Nanobody substitutions against a DNA ligase D phosphoesterase domain

An arginine on a helix, set among hydrophobic side chains, was the most distinctive residue of this site. The target was a DNA ligase D 3'-phosphoesterase domain-containing protein from Planctomycetota, possibly one domain of it, and the binder was a 115-residue nanobody. All structures and binding effects described here were computed, and none was measured.

Target sequence: MNGNRFVVQEHTTPEGIHWDLMLERDGVLLTFRLEDEPAQSLGHTVRAVKIFDHPLRFLTYEGPVQKGTGNVRIADRGAYECRSQSEDLLALALDGIVLRGDFTLTRIEGDEWRFSAQNAHERG

Starting nanobody: QVQLQESGGGLVQPGGSLRLSCAASGSSVSDYFVGWYRQPPGKQREWVATIDYFGSKSYADSVKGRFAISRDNAKNTVYLQMNDLKPEDTAVYYCNAFDYETDSWGQGTQVTVSS

Computed backbone of the complex, before any changes:
Amino acid sequence: MNGNRFVVQEHTTPEGIHWDLMLERDGVLLTFRLEDEPAQSLGHTVRAVKIFDHPLRFLTYEGPVQKGTGNVRIADRGAYECRSQSEDLLALALDGIVLRGDFTLTRIEGDEWRFSAQNAHERG
Amino acid sequence: QVQLQESGGGLVQPGGSLRLSCAASGSSVSDYFVGWYRQPPGKQREWVATIDYFGSKSYADSVKGRFAISRDNAKNTVYLQMNDLKPEDTAVYYCNAFDYETDSWGQGTQVTVSS
């Protein structure tokens, strides 16, 4: 059953650095661009934007993109389980190096989402 | 601005073969992750195969051993050789060129596998 991998890609561009949370599902990577470093989601809600799906190759690819004007590096990786989902909610168990525990992605409006841990310190 | 045109689809008997072509213009195919995807009737689009910048290839489990992706840089074209076709391979096949911030799709080509 284990087509359920995730990565966080750190994407560096001339304009700055951002992080993309990518969840393997149905042969593509469902992708949410995080507005803060992923570790911030452990303590508070992080704004996220849902963007177009990414090819599965990005589960392992690191290096130049955009003809060398950008670069990607894997900042976190692991397995995940989707505990529940709807059009506006993904309840996730992440087993990454940084992101470990229960998290939610909640749609607020359009492609605007929120990403946060479900108070992981209570789960000991 | 890469533009993609698929061709080579059609009606084929089970066990038959087809070769799909994805001709690119506006940019070189080697600048992109190029993928084949398919949308079966009444179902969501699903991934089939990918060839990366360096020519490394990957395949969905359902097509491994039957399909082969390849790239011809001189013709600026990516191919999907489809062998031992089955009715469940019936779908519209799409070519995709991706470079992290670029996500370009062709119009699609119909493949129908029916006796």
């Amino acid at each position: 059953m284990n087509g359920n991998r995730f990565v966080v890609q750190e994407h560096t561009t001339p304009e700055g650095i951002h992080w993309d949370l990518m969840l393997e599902r149905d042969g593509v990577l469902l992708t949410f661009r995080l507005e803060d470093e992923p570790a911030q989601s452990l303590g508070h809600t992080v704004r996220a934007v849902k963007i177009f799906d990414h090819p599965l190759r990005f589960l392992t690819y690191e290096g130049p993109v955009q003809k060398g004007t950008g670069n990607v590096r894997i900042a976190d990786r692991g397995a995940y389980e989707c505990r529940s989902q709807s059009e506006d909610l993904l309840a996730l168990a992440l087993d990454g190096i940084v992101l470990r525990g229960d998290f939610t992605l909640t749609r607020i409006e359009g492609d605007e989402w929120r990403f946060s841990a479900q108070n992981a310190h209570e789960r000991g | 601005q890469v533009q993609l045109q698929e061709s080579g689809g059609g009606l084929v008997q089970p066990g038959g073969s087809l070769r799909l072509s994805c001709a690119a213009s506006g940019s070189s195919v080697s600048d992109y992750f190029v993928g084949w995807y398919r949308q079966p009737p009444g179902k969501q689009r699903e991934w089939v195969a990918t060839i990366d910048y360096f020519g490394s290839k990957s395949y969905a489990d359902s097509v491994k051993g039957r399909f082969a992706i390849s790239r011809d840089n001189a013709k600026n074209t990516v191919y999907l050789q489809m062998n031992d076709l089955k009715p469940e391979d019936t779908a519209v096949y799409y070519c995709n060129a991706f470079d992290y911030e670029t996500d370009s799709w062709g119009q699609g080509t119909q493949v129908t596998v029916s006796s």

Numbering runs sequentially along each chain, without an antibody scheme. At the start, the target's helix residues Leu56, Arg57 and Phe58 faced binder Trp47, Asp52 and Phe33, while the nanobody's CDR3 reached from target Phe52 to His11 and Asp20. Each step made one substitution in the parent sequence, the best design up to that point.

Step 1. S58M in CDR2 left predicted affinity about the same. Binder Ser58 had no stable partner, whereas methionine lay against target Leu56 and Arg57. Binder Glu101 lost its contact with target Gln66, and the added hydrophobic surface brought no net gain, so serine stayed.

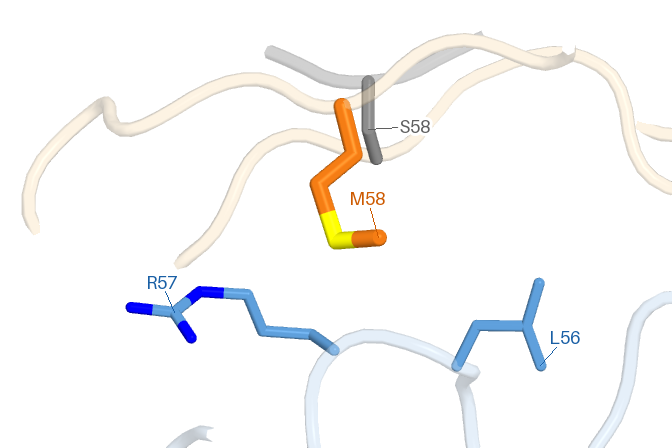
S58M is shown near target Leu56 and Arg57, with the old side chain in gray, the new one in orange and target residues in blue. Each close-up shows one of several predicted models, with close polar atoms joined by dashes; the description keeps to bonds found in a majority of the models.

Step 2. Y53F in CDR2 was computed to be unfavorable. Tyrosine had rested against target Tyr61, and phenylalanine also reached Pro64 and Val65, while framework Trp47 lost touch with target Gly27. Losing the hydroxyl may have let the ring settle in a way that disturbed the wider fit. Tyrosine was retained.

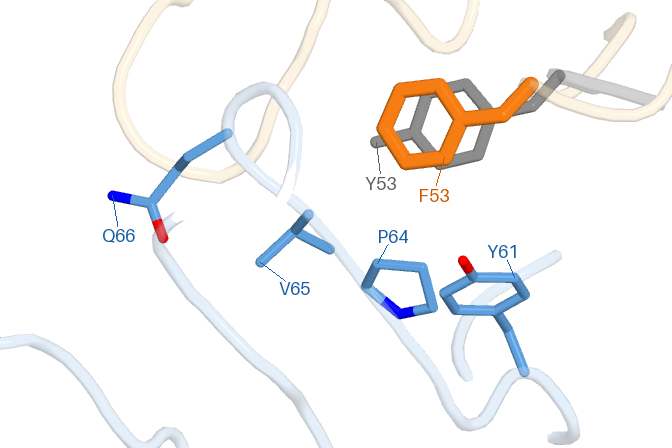
Y53F is shown with target Tyr61, Pro64, Val65 and Gln66.

Step 3. With D52Q in CDR2, predicted affinity was much lower. Binder Asp52 had formed a salt bridge with target Arg57, and the glutamine variant could not be placed reliably on the target. A longer, neutral amide probably could not replace that charge pair, and the substitution was dropped.

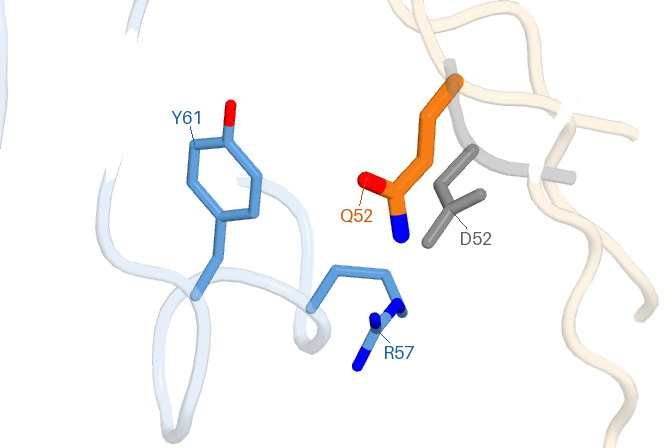
D52Q is shown with target Arg57 and Tyr61.

Step 4. D99T in CDR3 gave a far poorer predicted binder and was discarded. Aspartate had only grazed target Gln66, threonine grazed Val65 and Gln66, and binder Glu101 lost its Gln66 contact. These small changes did not explain so large an effect, though a neutral, branched residue may have altered the loop's shape.

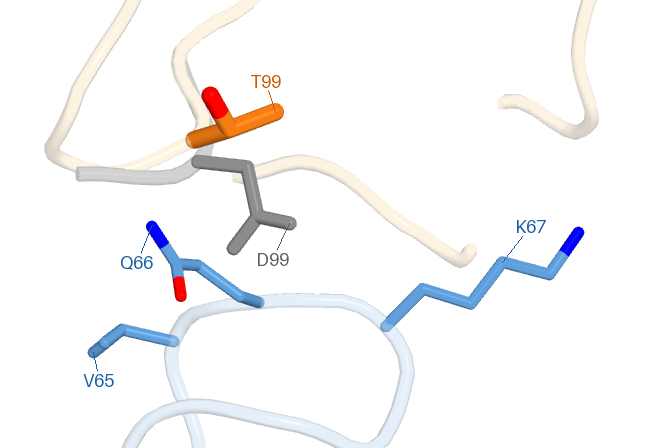
D99T is shown with target Val65, Gln66 and Lys67.

Step 5. F54D in CDR2 was expected to hurt binding. The binder's phenylalanine had made slight contact with target Tyr61, and aspartate found no lasting partner. A small charged group seemed a poor match for this aromatic surface, so phenylalanine remained.

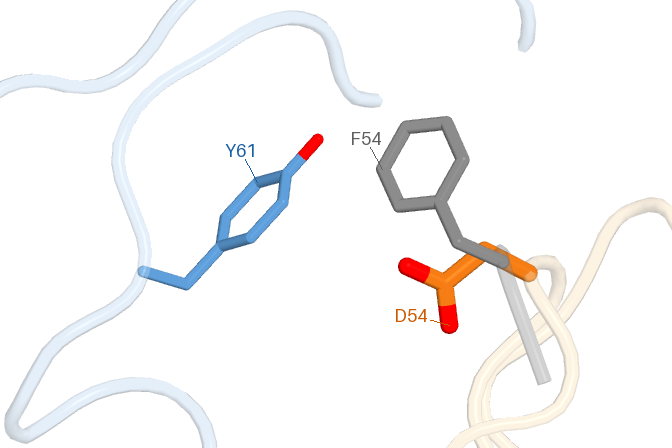
F54D is shown beside target Tyr61.

Step 6. F98Y in CDR3 lowered predicted affinity. Both rings sat against target Phe52, His54, Pro55 and Phe58, and tyrosine added a hydrogen bond to His54, while binder Trp47 lost its contact with target Gly27. The hydroxyl's bulk and polarity may have cost more in this largely nonpolar patch than the bond returned. The parent sequence stood.

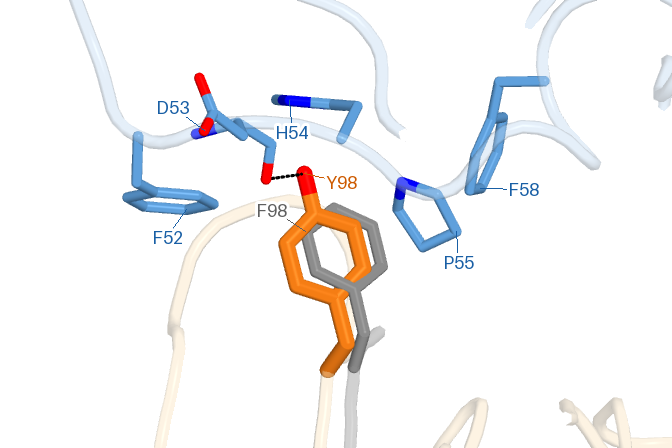
F98Y is shown with target Phe52, His54, Pro55 and Phe58.

Step 7. S56Q in CDR2 was computed to be roughly neutral and was not kept. Serine had made no consistent contact, and glutamine hydrogen-bonded to target Arg57. Meanwhile binder Tyr100 gained target Gln66 but lost Met22 and its hydrogen bond to Asp20, and binder Glu101 lost Gln66. The gains and losses may have canceled.

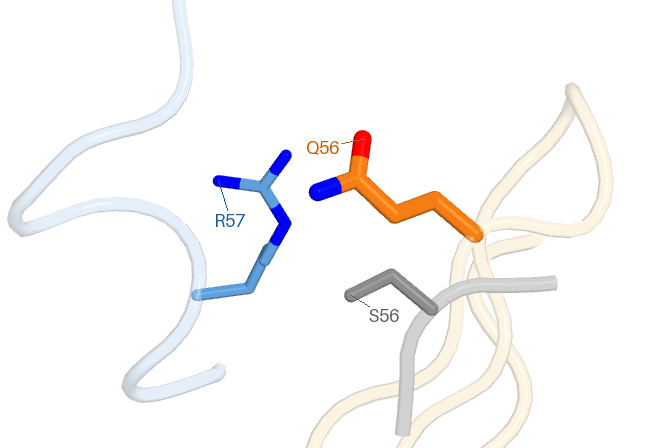
S56Q is shown beside target Arg57.

Step 8. D103K in CDR3 made little difference to predicted affinity. Aspartate and lysine both leaned on target Phe52, and neither formed a salt bridge. Tolerance of the reversal suggested that charge alone did not govern this position. The parent sequence was unchanged.

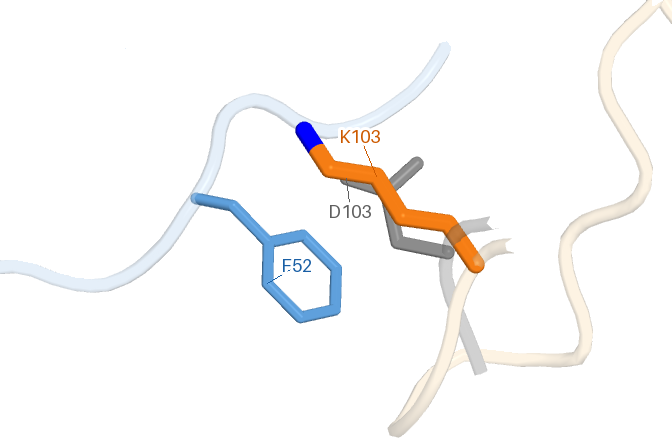
D103K is shown beside target Phe52.

Step 9. Y100R in CDR3 gave a comparable predicted binder. Tyrosine had contacted target His11, Met22, His54, Phe58, Val65 and Val72 and hydrogen-bonded to Asp20. Arginine gave up Met22 and Val72 but formed a salt bridge with Asp20 and hydrogen bonds to Gln9 and His54. Those polar gains were plausibly offset by reduced hydrophobic contact and the nearby positive charge of target Arg33. Tyrosine stayed.

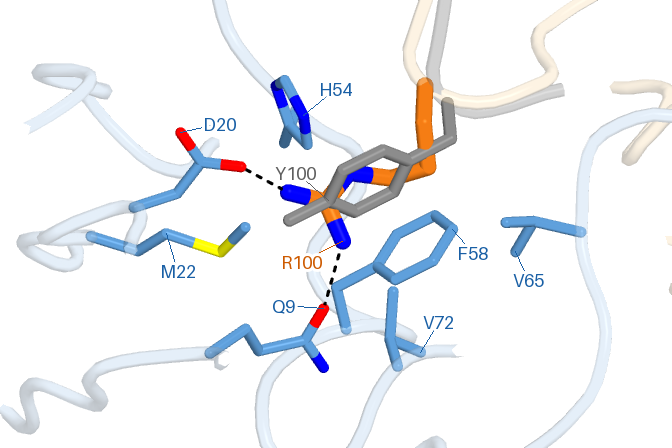
Y100R is shown with target Gln9, Asp20, Met22, His54, Phe58, Val65 and Val72.

Step 10. D52V in CDR2 was computed to be strongly unfavorable and was set aside. Valine could not form the salt bridge to target Arg57, and the modelled complex had no dependable arrangement. Since both a polar and a nonpolar replacement had this result, the carboxylate was probably what mattered.

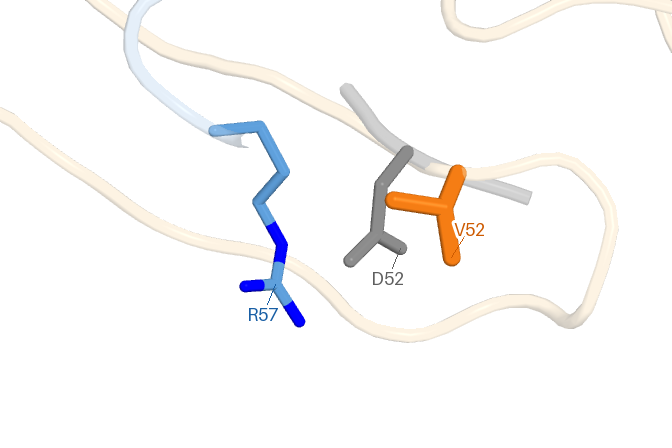
D52V is shown beside target Arg57.

Step 11. After F33Y in CDR1, predicted affinity was far lower. Phenylalanine had nestled against target Arg57, Phe58 and Tyr61, but with tyrosine the binder's placement became uncertain. The site may have offered neither room nor a partner for a hydroxyl at the ring's tip. Phenylalanine was kept.

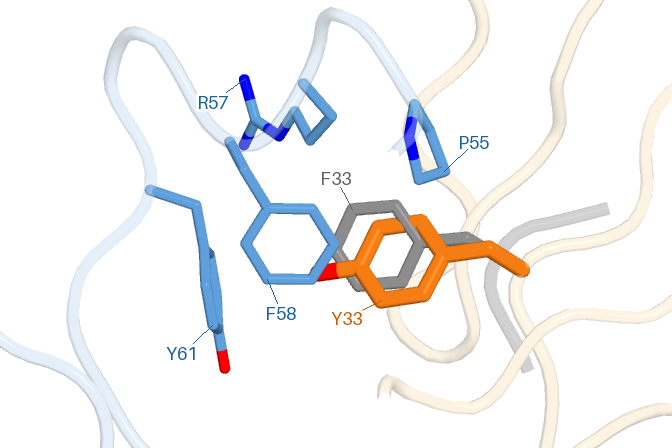
F33Y is shown with target Pro55, Arg57, Phe58 and Tyr61.

Step 12. Y53L in CDR2 gave a better predicted binder and became the parent sequence. Tyrosine had lain against target Tyr61, whereas leucine only brushed Tyr61 and Pro64, and binder Phe33 gained a contact with target Val65. Read alongside Y53F, this suggested that a smaller, nonaromatic side chain let neighboring residues fit better.

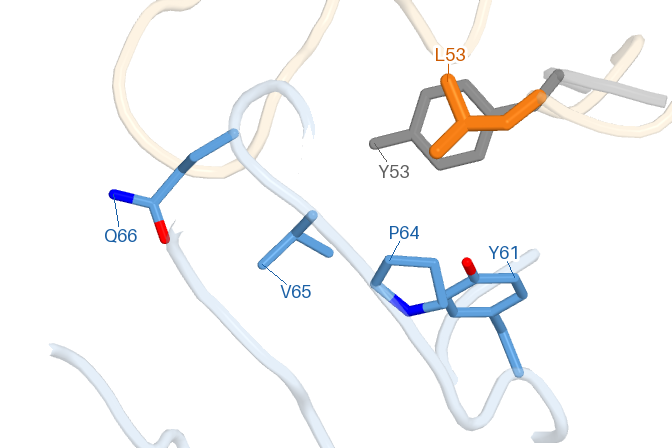
Y53L is shown with target Tyr61, Pro64, Val65 and Gln66.

Step 13. F54D, now made alongside Leu53, lowered predicted affinity. In this parent sequence, binder Phe54 sat against both target Tyr61 and Pro64, and aspartate held on to neither. The agreement with step 5 supported a preference for nonpolar contact here, and phenylalanine stayed.

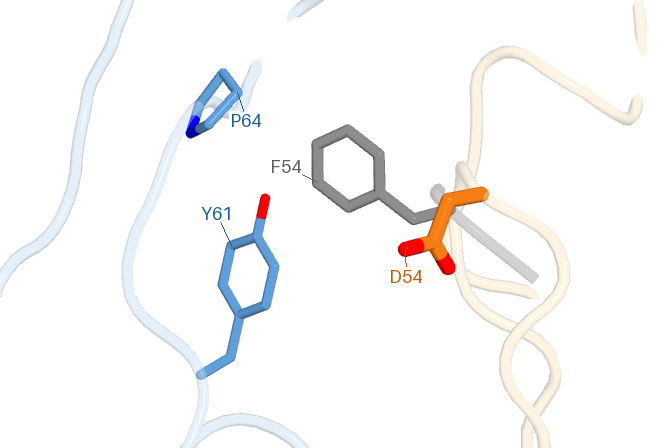
F54D is shown with target Tyr61 and Pro64.

Step 14. D103E in CDR3 was expected to help binding and was carried forward. Glutamate kept the contact with target Phe52. Elsewhere, binder Tyr100 gained a backbone hydrogen bond to target His54, and binder Glu101 regained its contact and hydrogen bond with target His11. Because lysine had changed little, length alone was an unlikely cause; the longer acid may have suited the loop's conformation.

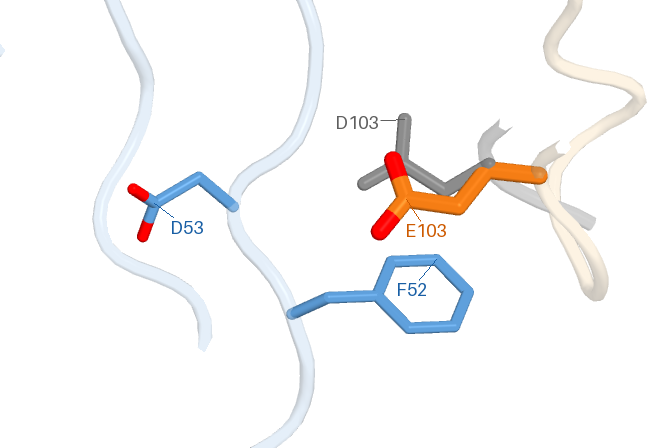
D103E is shown with target Phe52 and Asp53.

Step 15. E101N in CDR3 was a poorer predicted binder. Glutamate had formed a salt bridge with target Arg33, hydrogen-bonded to His11 and touched Gln66. Asparagine kept Gln66 but lost His11 and made only a hydrogen bond to Arg33. Lost charge and shorter reach probably both contributed, and glutamate was retained.

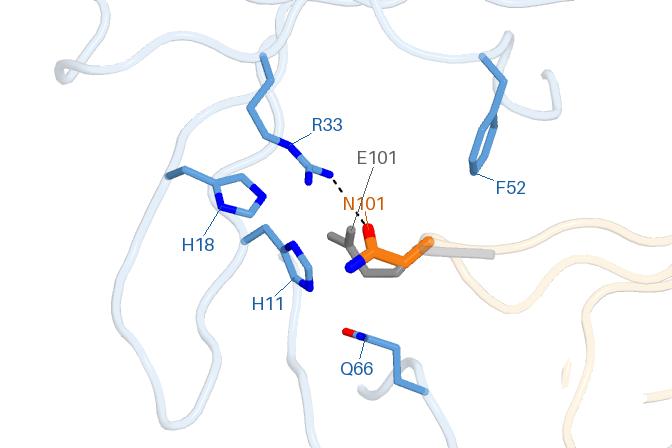
E101N is shown with target His11, His18, Arg33, Phe52 and Gln66.

Step 16. With F98M in CDR3, predicted affinity was higher, and the variant became the parent sequence. Methionine contacted the same target residues as phenylalanine: Phe52, His54, Pro55 and Phe58. Binder Glu101 lost its interactions with target His11, so the contacts did not account for the gain. A flexible nonpolar chain may have fitted this patch more comfortably than either ring tested.

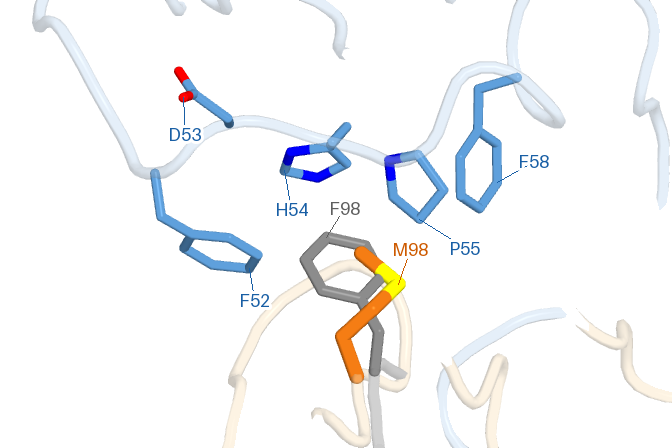
F98M is shown with target Phe52, His54, Pro55 and Phe58.

Step 17. D31E in CDR1 left predicted affinity essentially level. In the parent sequence, aspartate touched target Lys67 without the salt bridge seen at the start, and glutamate restored that bridge. Solvent exposure may have limited the value of the charge pair, and aspartate remained.

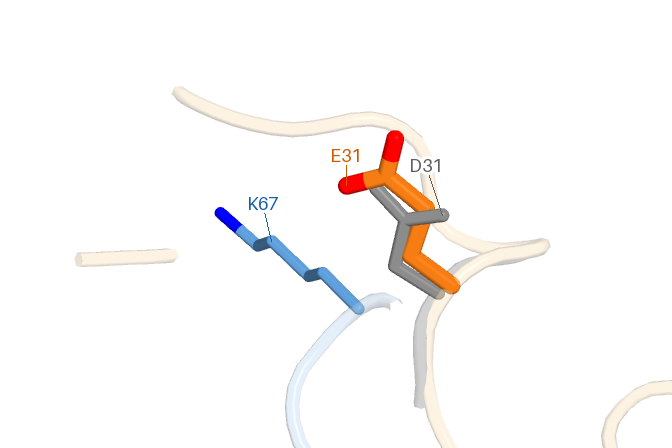
D31E is shown beside target Lys67.

The best design was the one from step 16, carrying Y53L, D103E and F98M. It was a far better predicted binder than the starting nanobody, and its interface was modelled with confidence.

Final nanobody: QVQLQESGGGLVQPGGSLRLSCAASGSSVSDYFVGWYRQPPGKQREWVATIDLFGSKSYADSVKGRFAISRDNAKNTVYLQMNDLKPEDTAVYYCNAMDYETESWGQGTQVTVSS

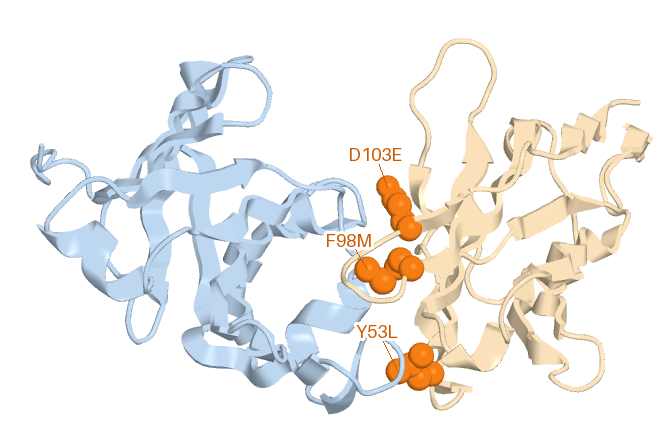
The whole final complex is shown with the target in pale blue, the binder in pale orange and the side chains that differ from the start as orange spheres.

The predictions favored an acid facing each of two target arginines: binder Asp52 at Arg57 and, less critically, Glu101 at Arg33. They favored binder Phe33 against target Arg57, Phe58 and Tyr61, Phe54 beside Tyr61, and a smaller leucine at binder position 53. In CDR3, they preferred flexible Met98 against target Phe52, His54, Pro55 and Phe58, glutamate at 103, and Asp99, whose backbone hydrogen-bonded to that of target Gln66 in the final model. Binder position 100 accepted tyrosine or arginine, both long enough to reach target Asp20. Framework Trp47 covered target Gly27 and Leu56 but was never varied.

The predictions argued against removing the acids at binder positions 52, 99 and 101, adding a ring hydroxyl at 33 or 98, and placing phenylalanine at 53 or aspartate at 54. Extra contacts from positions 31, 56 and 58 brought no computed benefit. Overall, the models favored preserving the charge pairs with the two arginines and refining the fit around them.